# A nanobody against the Marinomonas head decoration protein

The target was a head decoration protein from Marinomonas, possibly a single domain of it. The binding site combined strand residues with a neighbouring loop.

Target sequence: MSDNYGMASVEDVSENFIPFITGEKPQITDTVTIASGSNVAQRALLGRVTATGKYIPCVKTATDGSQIPRRIAIYATDATAADALCPVYCEVECNPSLLVLDDSWSSTNEVKELLADQGIYLRLPV

Starting nanobody (VHH): QVKLEESGGGLVQAGRSLRLSCAASEHLFSLPVIGWFRQAPGKERESVAVIFNDLDMRSYADSVKGRFTISRDNAKKTLYLQMNSLKPEDTAVYYCAAQESPETGKWSWGQGTQVTVSS

Residues are numbered sequentially along each chain, not by an antibody scheme. The site included the target's strands at Thr29 to Thr31 and Ala84 to Pro87, and its loop from Ile74 to Asp78. All structures and binding effects here were computed, and none was measured. Each variant added one mutation to the best design so far and was compared with it.

## The CDR2 edge and the CDR3 loop

Mutating binder Met57 to Tyr, in CDR2, made computed binding go down sharply. Methionine had rested against target Asp30, whereas the variant had no dependable bound position. A rigid ring may fit this strand less easily than a flexible chain.

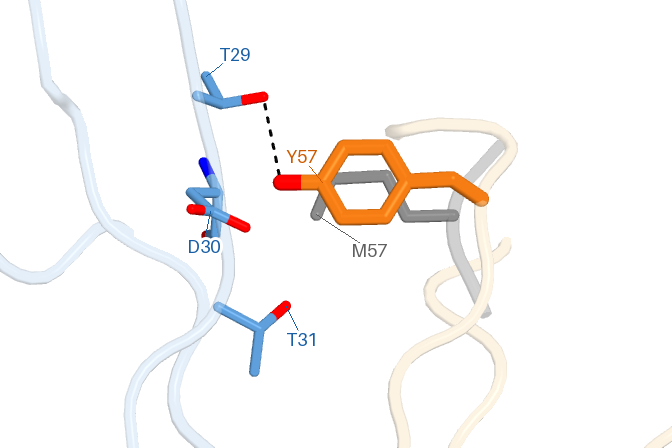
Binder Met57 to Tyr near target Thr29, Asp30 and Thr31, with the old side chain gray, the new one orange and target residues blue. Only one of the repeated predictions is pictured each time, with dashes for its possible hydrogen bonds; the text follows the consensus of the predictions, so the two can differ.

With Thr104 to Met, in CDR3, predicted affinity was lower. Threonine had only grazed target Ala76, and the variant could not be placed reliably. So faint a contact does not explain the drop.

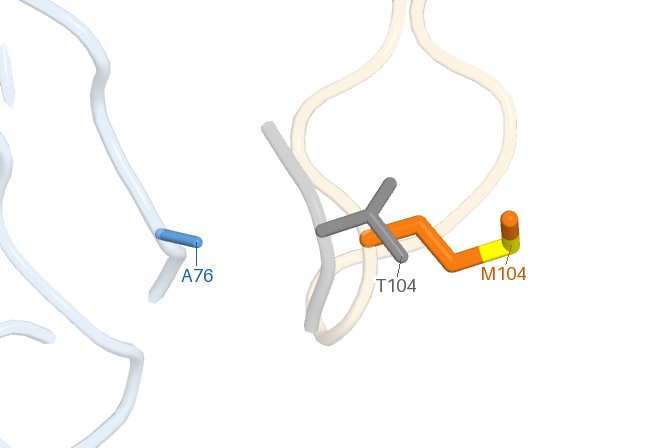
Binder Thr104 to Met beside target Ala76.

Next door, Glu103 to Asp weakened the modelled interaction. Glutamate had just brushed target Gln42 and Ala76, and the new binding arrangement was uncertain. The charge was unchanged, so side-chain length or backbone preference may have mattered.

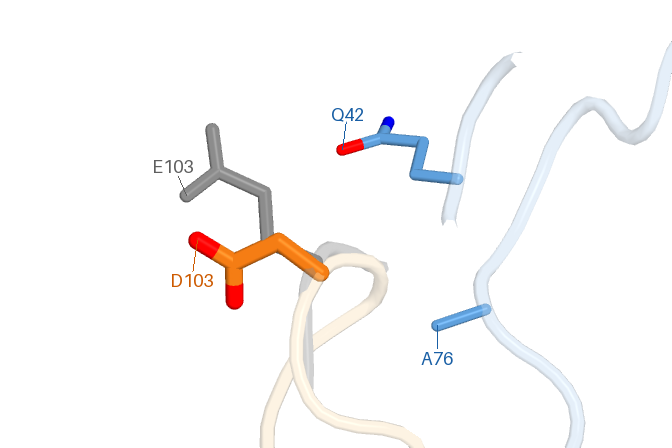
Binder Glu103 to Asp near target Gln42 and Ala76.

Glu103 to Pro gave much lower predicted affinity. Again no convincing complex emerged. Proline removes a backbone NH and restricts the chain, which could have distorted CDR3 where it met target Ala76.

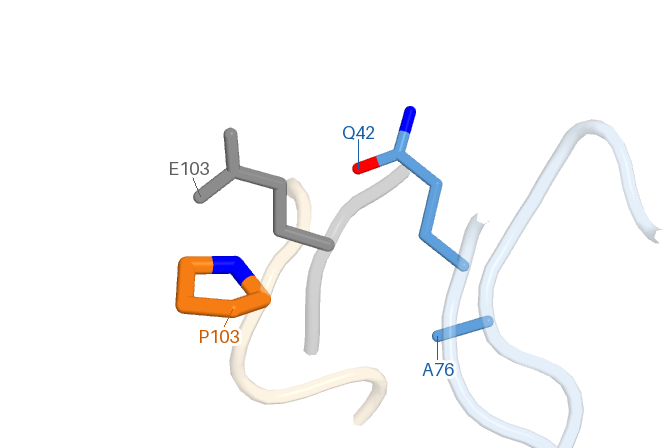
Binder Glu103 to Pro near target Gln42 and Ala76.

Computed binding went down with Pro102 to Gly. This CDR3 proline had lain against target Tyr75 and made a backbone-to-backbone hydrogen bond with Ala76, while the variant's placement was uncertain. Glycine offers no ring to pack and probably loosened the loop.

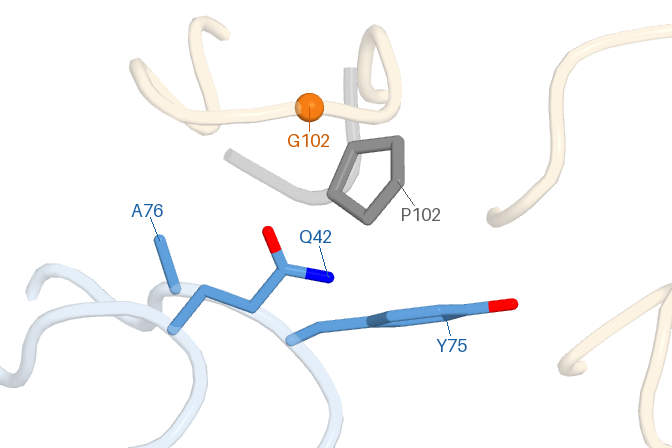
Binder Pro102 to Gly near target Gln42, Tyr75 and Ala76, with the variant overlaid on the earlier design's pose.

## The hydrophobic patch and the target's Ala76 loop

Changing Phe52 to Pro in CDR2 made the modelled interaction far weaker. Phenylalanine had spanned target Tyr75, Leu85 and Pro87, and no trustworthy arrangement was found without it. Proline probably could not cover that hydrophobic patch, and it may also have disturbed the binder's backbone.

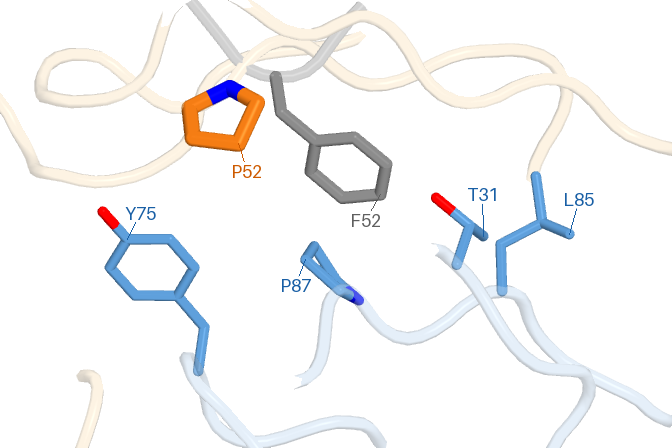
Binder Phe52 to Pro near target Thr31, Tyr75, Leu85 and Pro87.

For Gly105 to Arg, in CDR3, predicted affinity was lower. Glycine had made only marginal contact with target Ala76 and Asp78. Arginine might have paired with that aspartate, but the variant had no reliable bound position, so it may have been too long for the space.

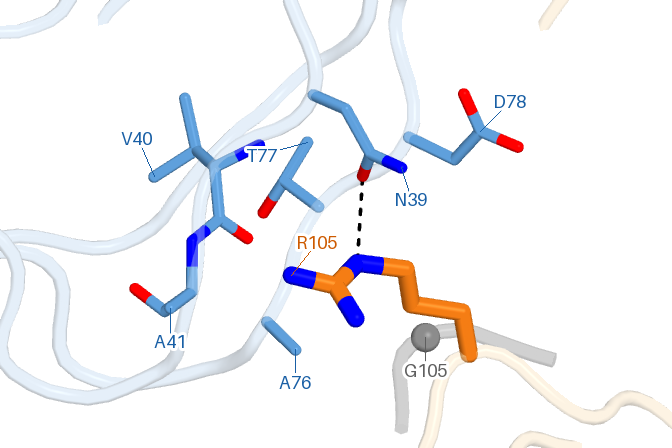
Binder Gly105 to Arg near target Asn39 to Ala41 and Ala76 to Asp78.

Thr104 to Ala sent computed binding down. Threonine's light touch on target Ala76 gave way to an uncertain complex. Since both a longer and a shorter replacement had fared worse, threonine may have helped shape CDR3 itself.

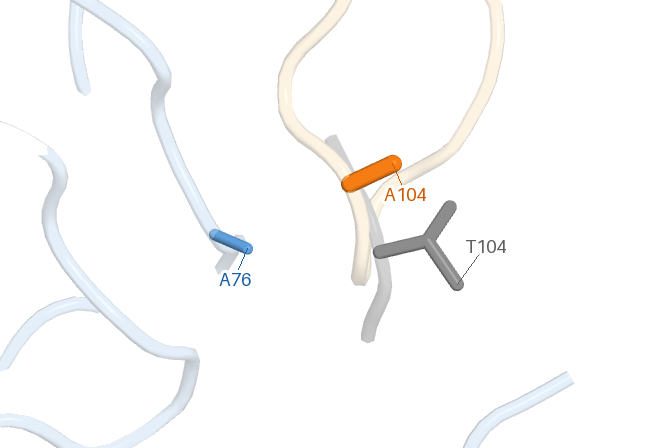
Binder Thr104 to Ala beside target Ala76.

Back in CDR2, Leu55 to Ile made predicted affinity much lower. Leucine had nestled against target Ile74, Tyr75 and Pro87, but the variant could not be positioned with confidence. The two residues are isomers, which points to shape: isoleucine branches right beside the backbone and may have crowded the loop.

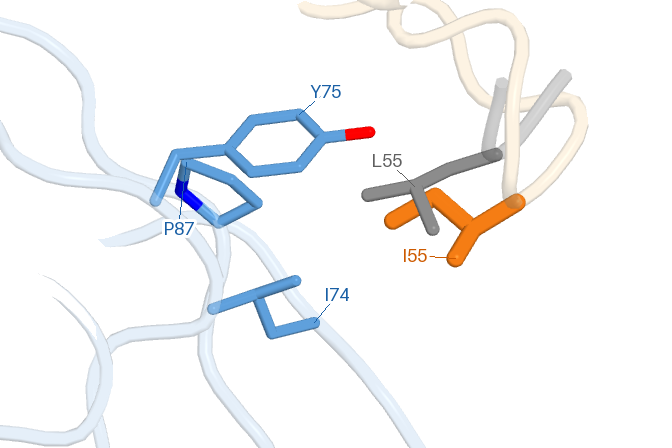
Binder Leu55 to Ile near target Ile74, Tyr75 and Pro87.

With Gly105 to Thr, the modelled interaction got stronger. Where glycine had hardly reached the target, threonine sat against Ala76, Thr77 and Asp78, although binder Val50 lost its contact with target Leu85. A compact, partly polar side chain seemed to fill a space that had not suited arginine. This variant became the best design so far.

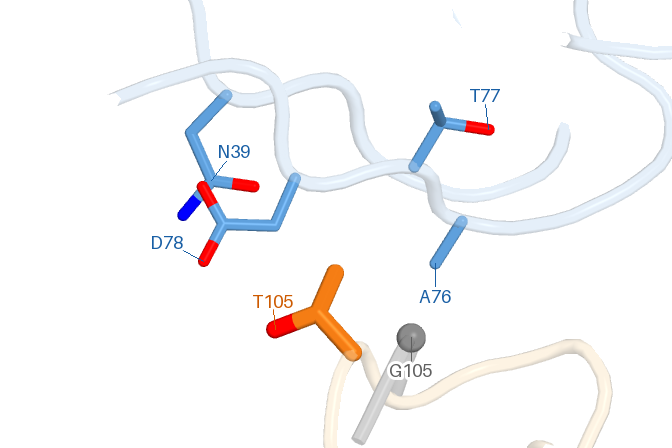
Binder Gly105 to Thr near target Asn39, Ala76, Thr77 and Asp78.

## Around target Thr31 and Tyr75

Arg58 to Thr, in CDR2, made computed binding go up. Arginine had no consistent target contact, and threonine only skimmed Thr31. Elsewhere, binder Val50 regained target Leu85, and Phe52 gained packing against Thr31 and Leu85. The benefit was probably indirect, with threonine, a good strand former, helping its neighbours settle. It was carried forward alongside Thr105.

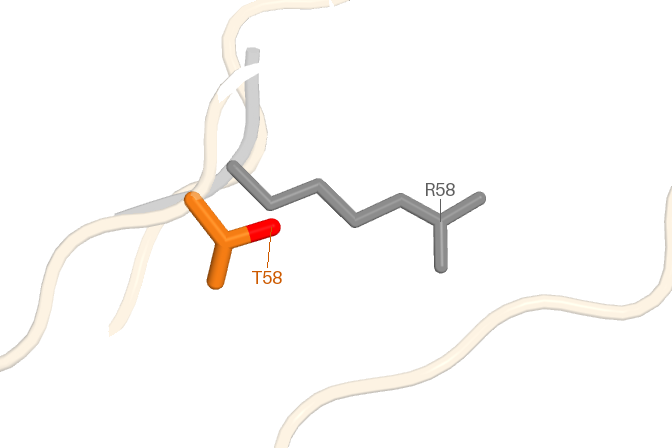
Binder Arg58 to Thr, with no target residue near enough to be drawn.

The modelled interaction got weaker with Pro102 to Asn. Asparagine kept both the packing on target Tyr75 and the backbone hydrogen bond to Ala76, yet binder Met57 lost contact with target Thr31 and Pro87. Taken with the glycine result, this suggests that proline's rigidity helped hold the wider interface in place.

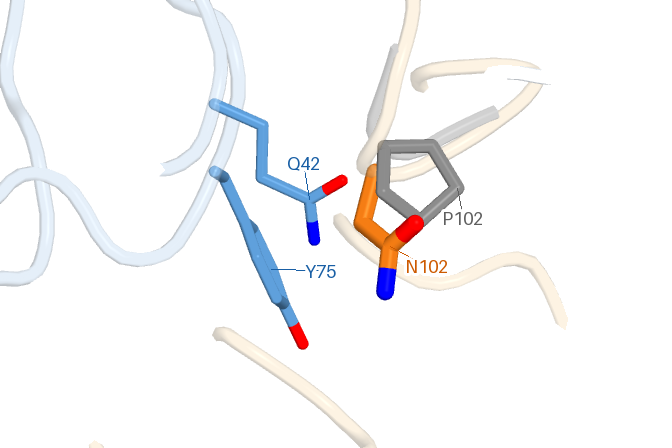
Binder Pro102 to Asn near target Gln42 and Tyr75, with the old binder overlaid on the new pose.

Predicted affinity was much higher after Val33 to Ala, in CDR1. Both residues packed against target Tyr75, but with alanine the backbone of neighbouring binder Pro32 gained a hydrogen bond to that tyrosine. Removing two methyl groups plausibly let CDR1 move close enough to form it. Ala33 joined the two threonines in the best design so far.

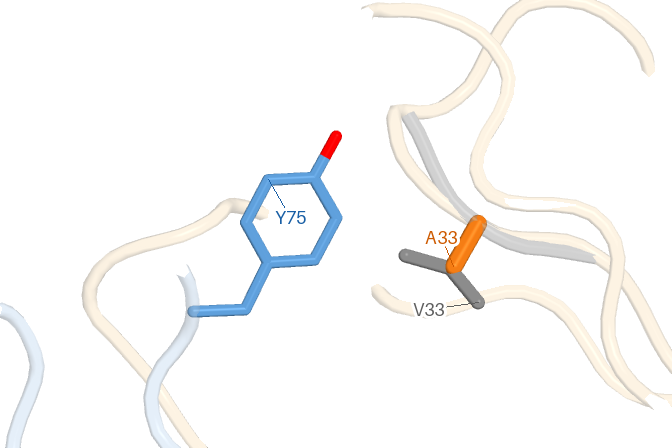
Binder Val33 to Ala beside target Tyr75.

Leu55 to Tyr left computed binding about the same. Tyrosine kept target Ile74 and Tyr75, traded Pro87 for Thr29, and hydrogen-bonded to Tyr89. Binder Asp54 also gained a hydrogen bond to target Tyr75, and Gln99 packed against it. These additions may only have offset the lost packing and the cost of burying polar groups. Unlike isoleucine, tyrosine shares leucine's unbranched first side-chain carbon, which may be why it was tolerated. Leu55 was retained.

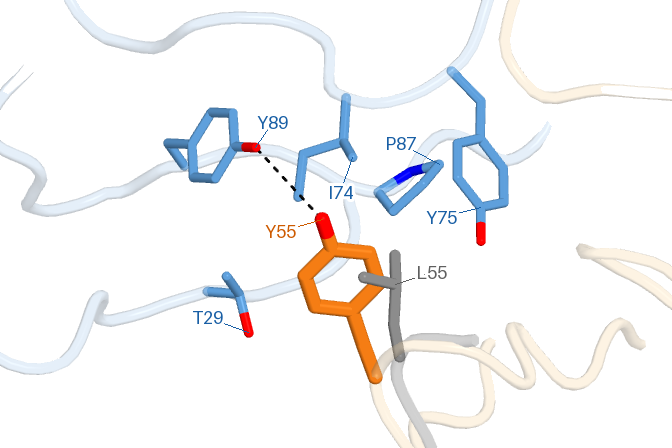
Binder Leu55 to Tyr near target Thr29, Ile74, Tyr75, Pro87 and Tyr89.

## CDR2 across target Thr31 and Leu85

Ser59 to Val made the modelled interaction much weaker. In the best design so far, this serine hydrogen-bonded to target Thr31 and packed against Thr31 and Leu85. Valine kept the packing but lost the bond, and binder Phe52 lost contact with target Thr31, Leu85 and Cys86. New contacts from binder Asp54 and Gln99 to target Tyr75 apparently did not compensate.

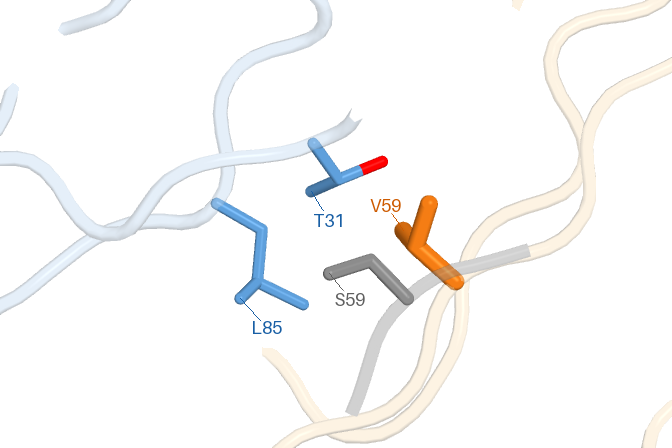
Binder Ser59 to Val near target Thr31 and Leu85.

Computed binding fell steeply with Ser59 to Gln. Glutamine also touched target Thr31 and Leu85 without forming the hydrogen bond, and binder Met57 lost its contact with Thr31. Being polar was evidently not enough, perhaps because the amide sat too far from the backbone.

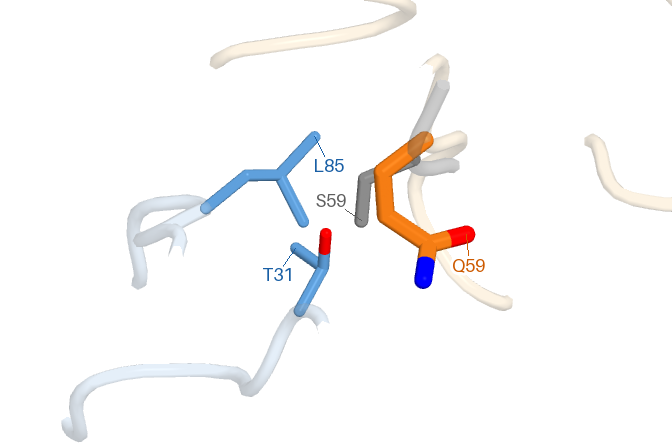
Binder Ser59 to Gln near target Thr31 and Leu85.

Ser59 to Met gave far lower predicted affinity. Methionine reached target Cys86 as well as Thr31 and Leu85, but the hydrogen bond disappeared and binder Phe52 lost those same residues. Every replacement for serine was larger, lacked its bond and cost a neighbour some contact, so the effects of bulk and hydrogen bonding could not be separated.

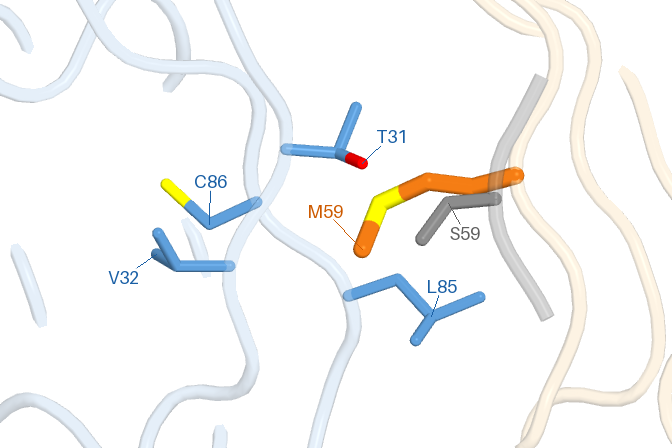
Binder Ser59 to Met near target Thr31, Val32, Leu85 and Cys86.

## What this target wants from a binder

The best design overall carried Val33 to Ala, Arg58 to Thr and Gly105 to Thr. Its predicted affinity was much higher than the starting nanobody's, and its interface was modelled with confidence.

Final sequence: QVKLEESGGGLVQAGRSLRLSCAASEHLFSLPAIGWFRQAPGKERESVAVIFNDLDMTSYADSVKGRFTISRDNAKKTLYLQMNSLKPEDTAVYYCAAQESPETTKWSWGQGTQVTVSS

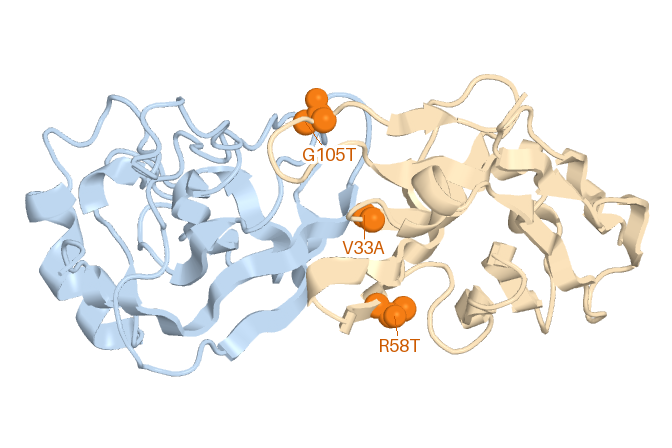
The whole final complex, with the target pale blue, the binder pale orange and side chains that differ from the start as orange spheres.

The predictions favored enclosing target Tyr75 with binder Pro32, a small Ala33, aromatic Phe52, Leu55 and rigid Pro102. Phe52 also bridged to the target's strands, while tyrosine was an even trade at position 55. Along those strands, the models preferred a flexible Met57, a compact Thr58 and a small hydroxyl at Ser59 to bond with target Thr31. Binder Ser47 and Val50 against target Leu85, and Glu44 against Ala81, completed that side but were not varied.

At the target's Ala76 loop, binder Gln99 and Pro102 hydrogen-bonded to the backbone, and the predictions favored a short threonine at 105 with Glu103 and Thr104 left alone. They argued against proline at 52 or 103, isoleucine at 55, tyrosine at 57, arginine at 105, a more flexible residue at 102 and larger side chains at 59. Overall, the computed gains came from compact side chains that seemed to fill a gap or let their neighbours fit more closely.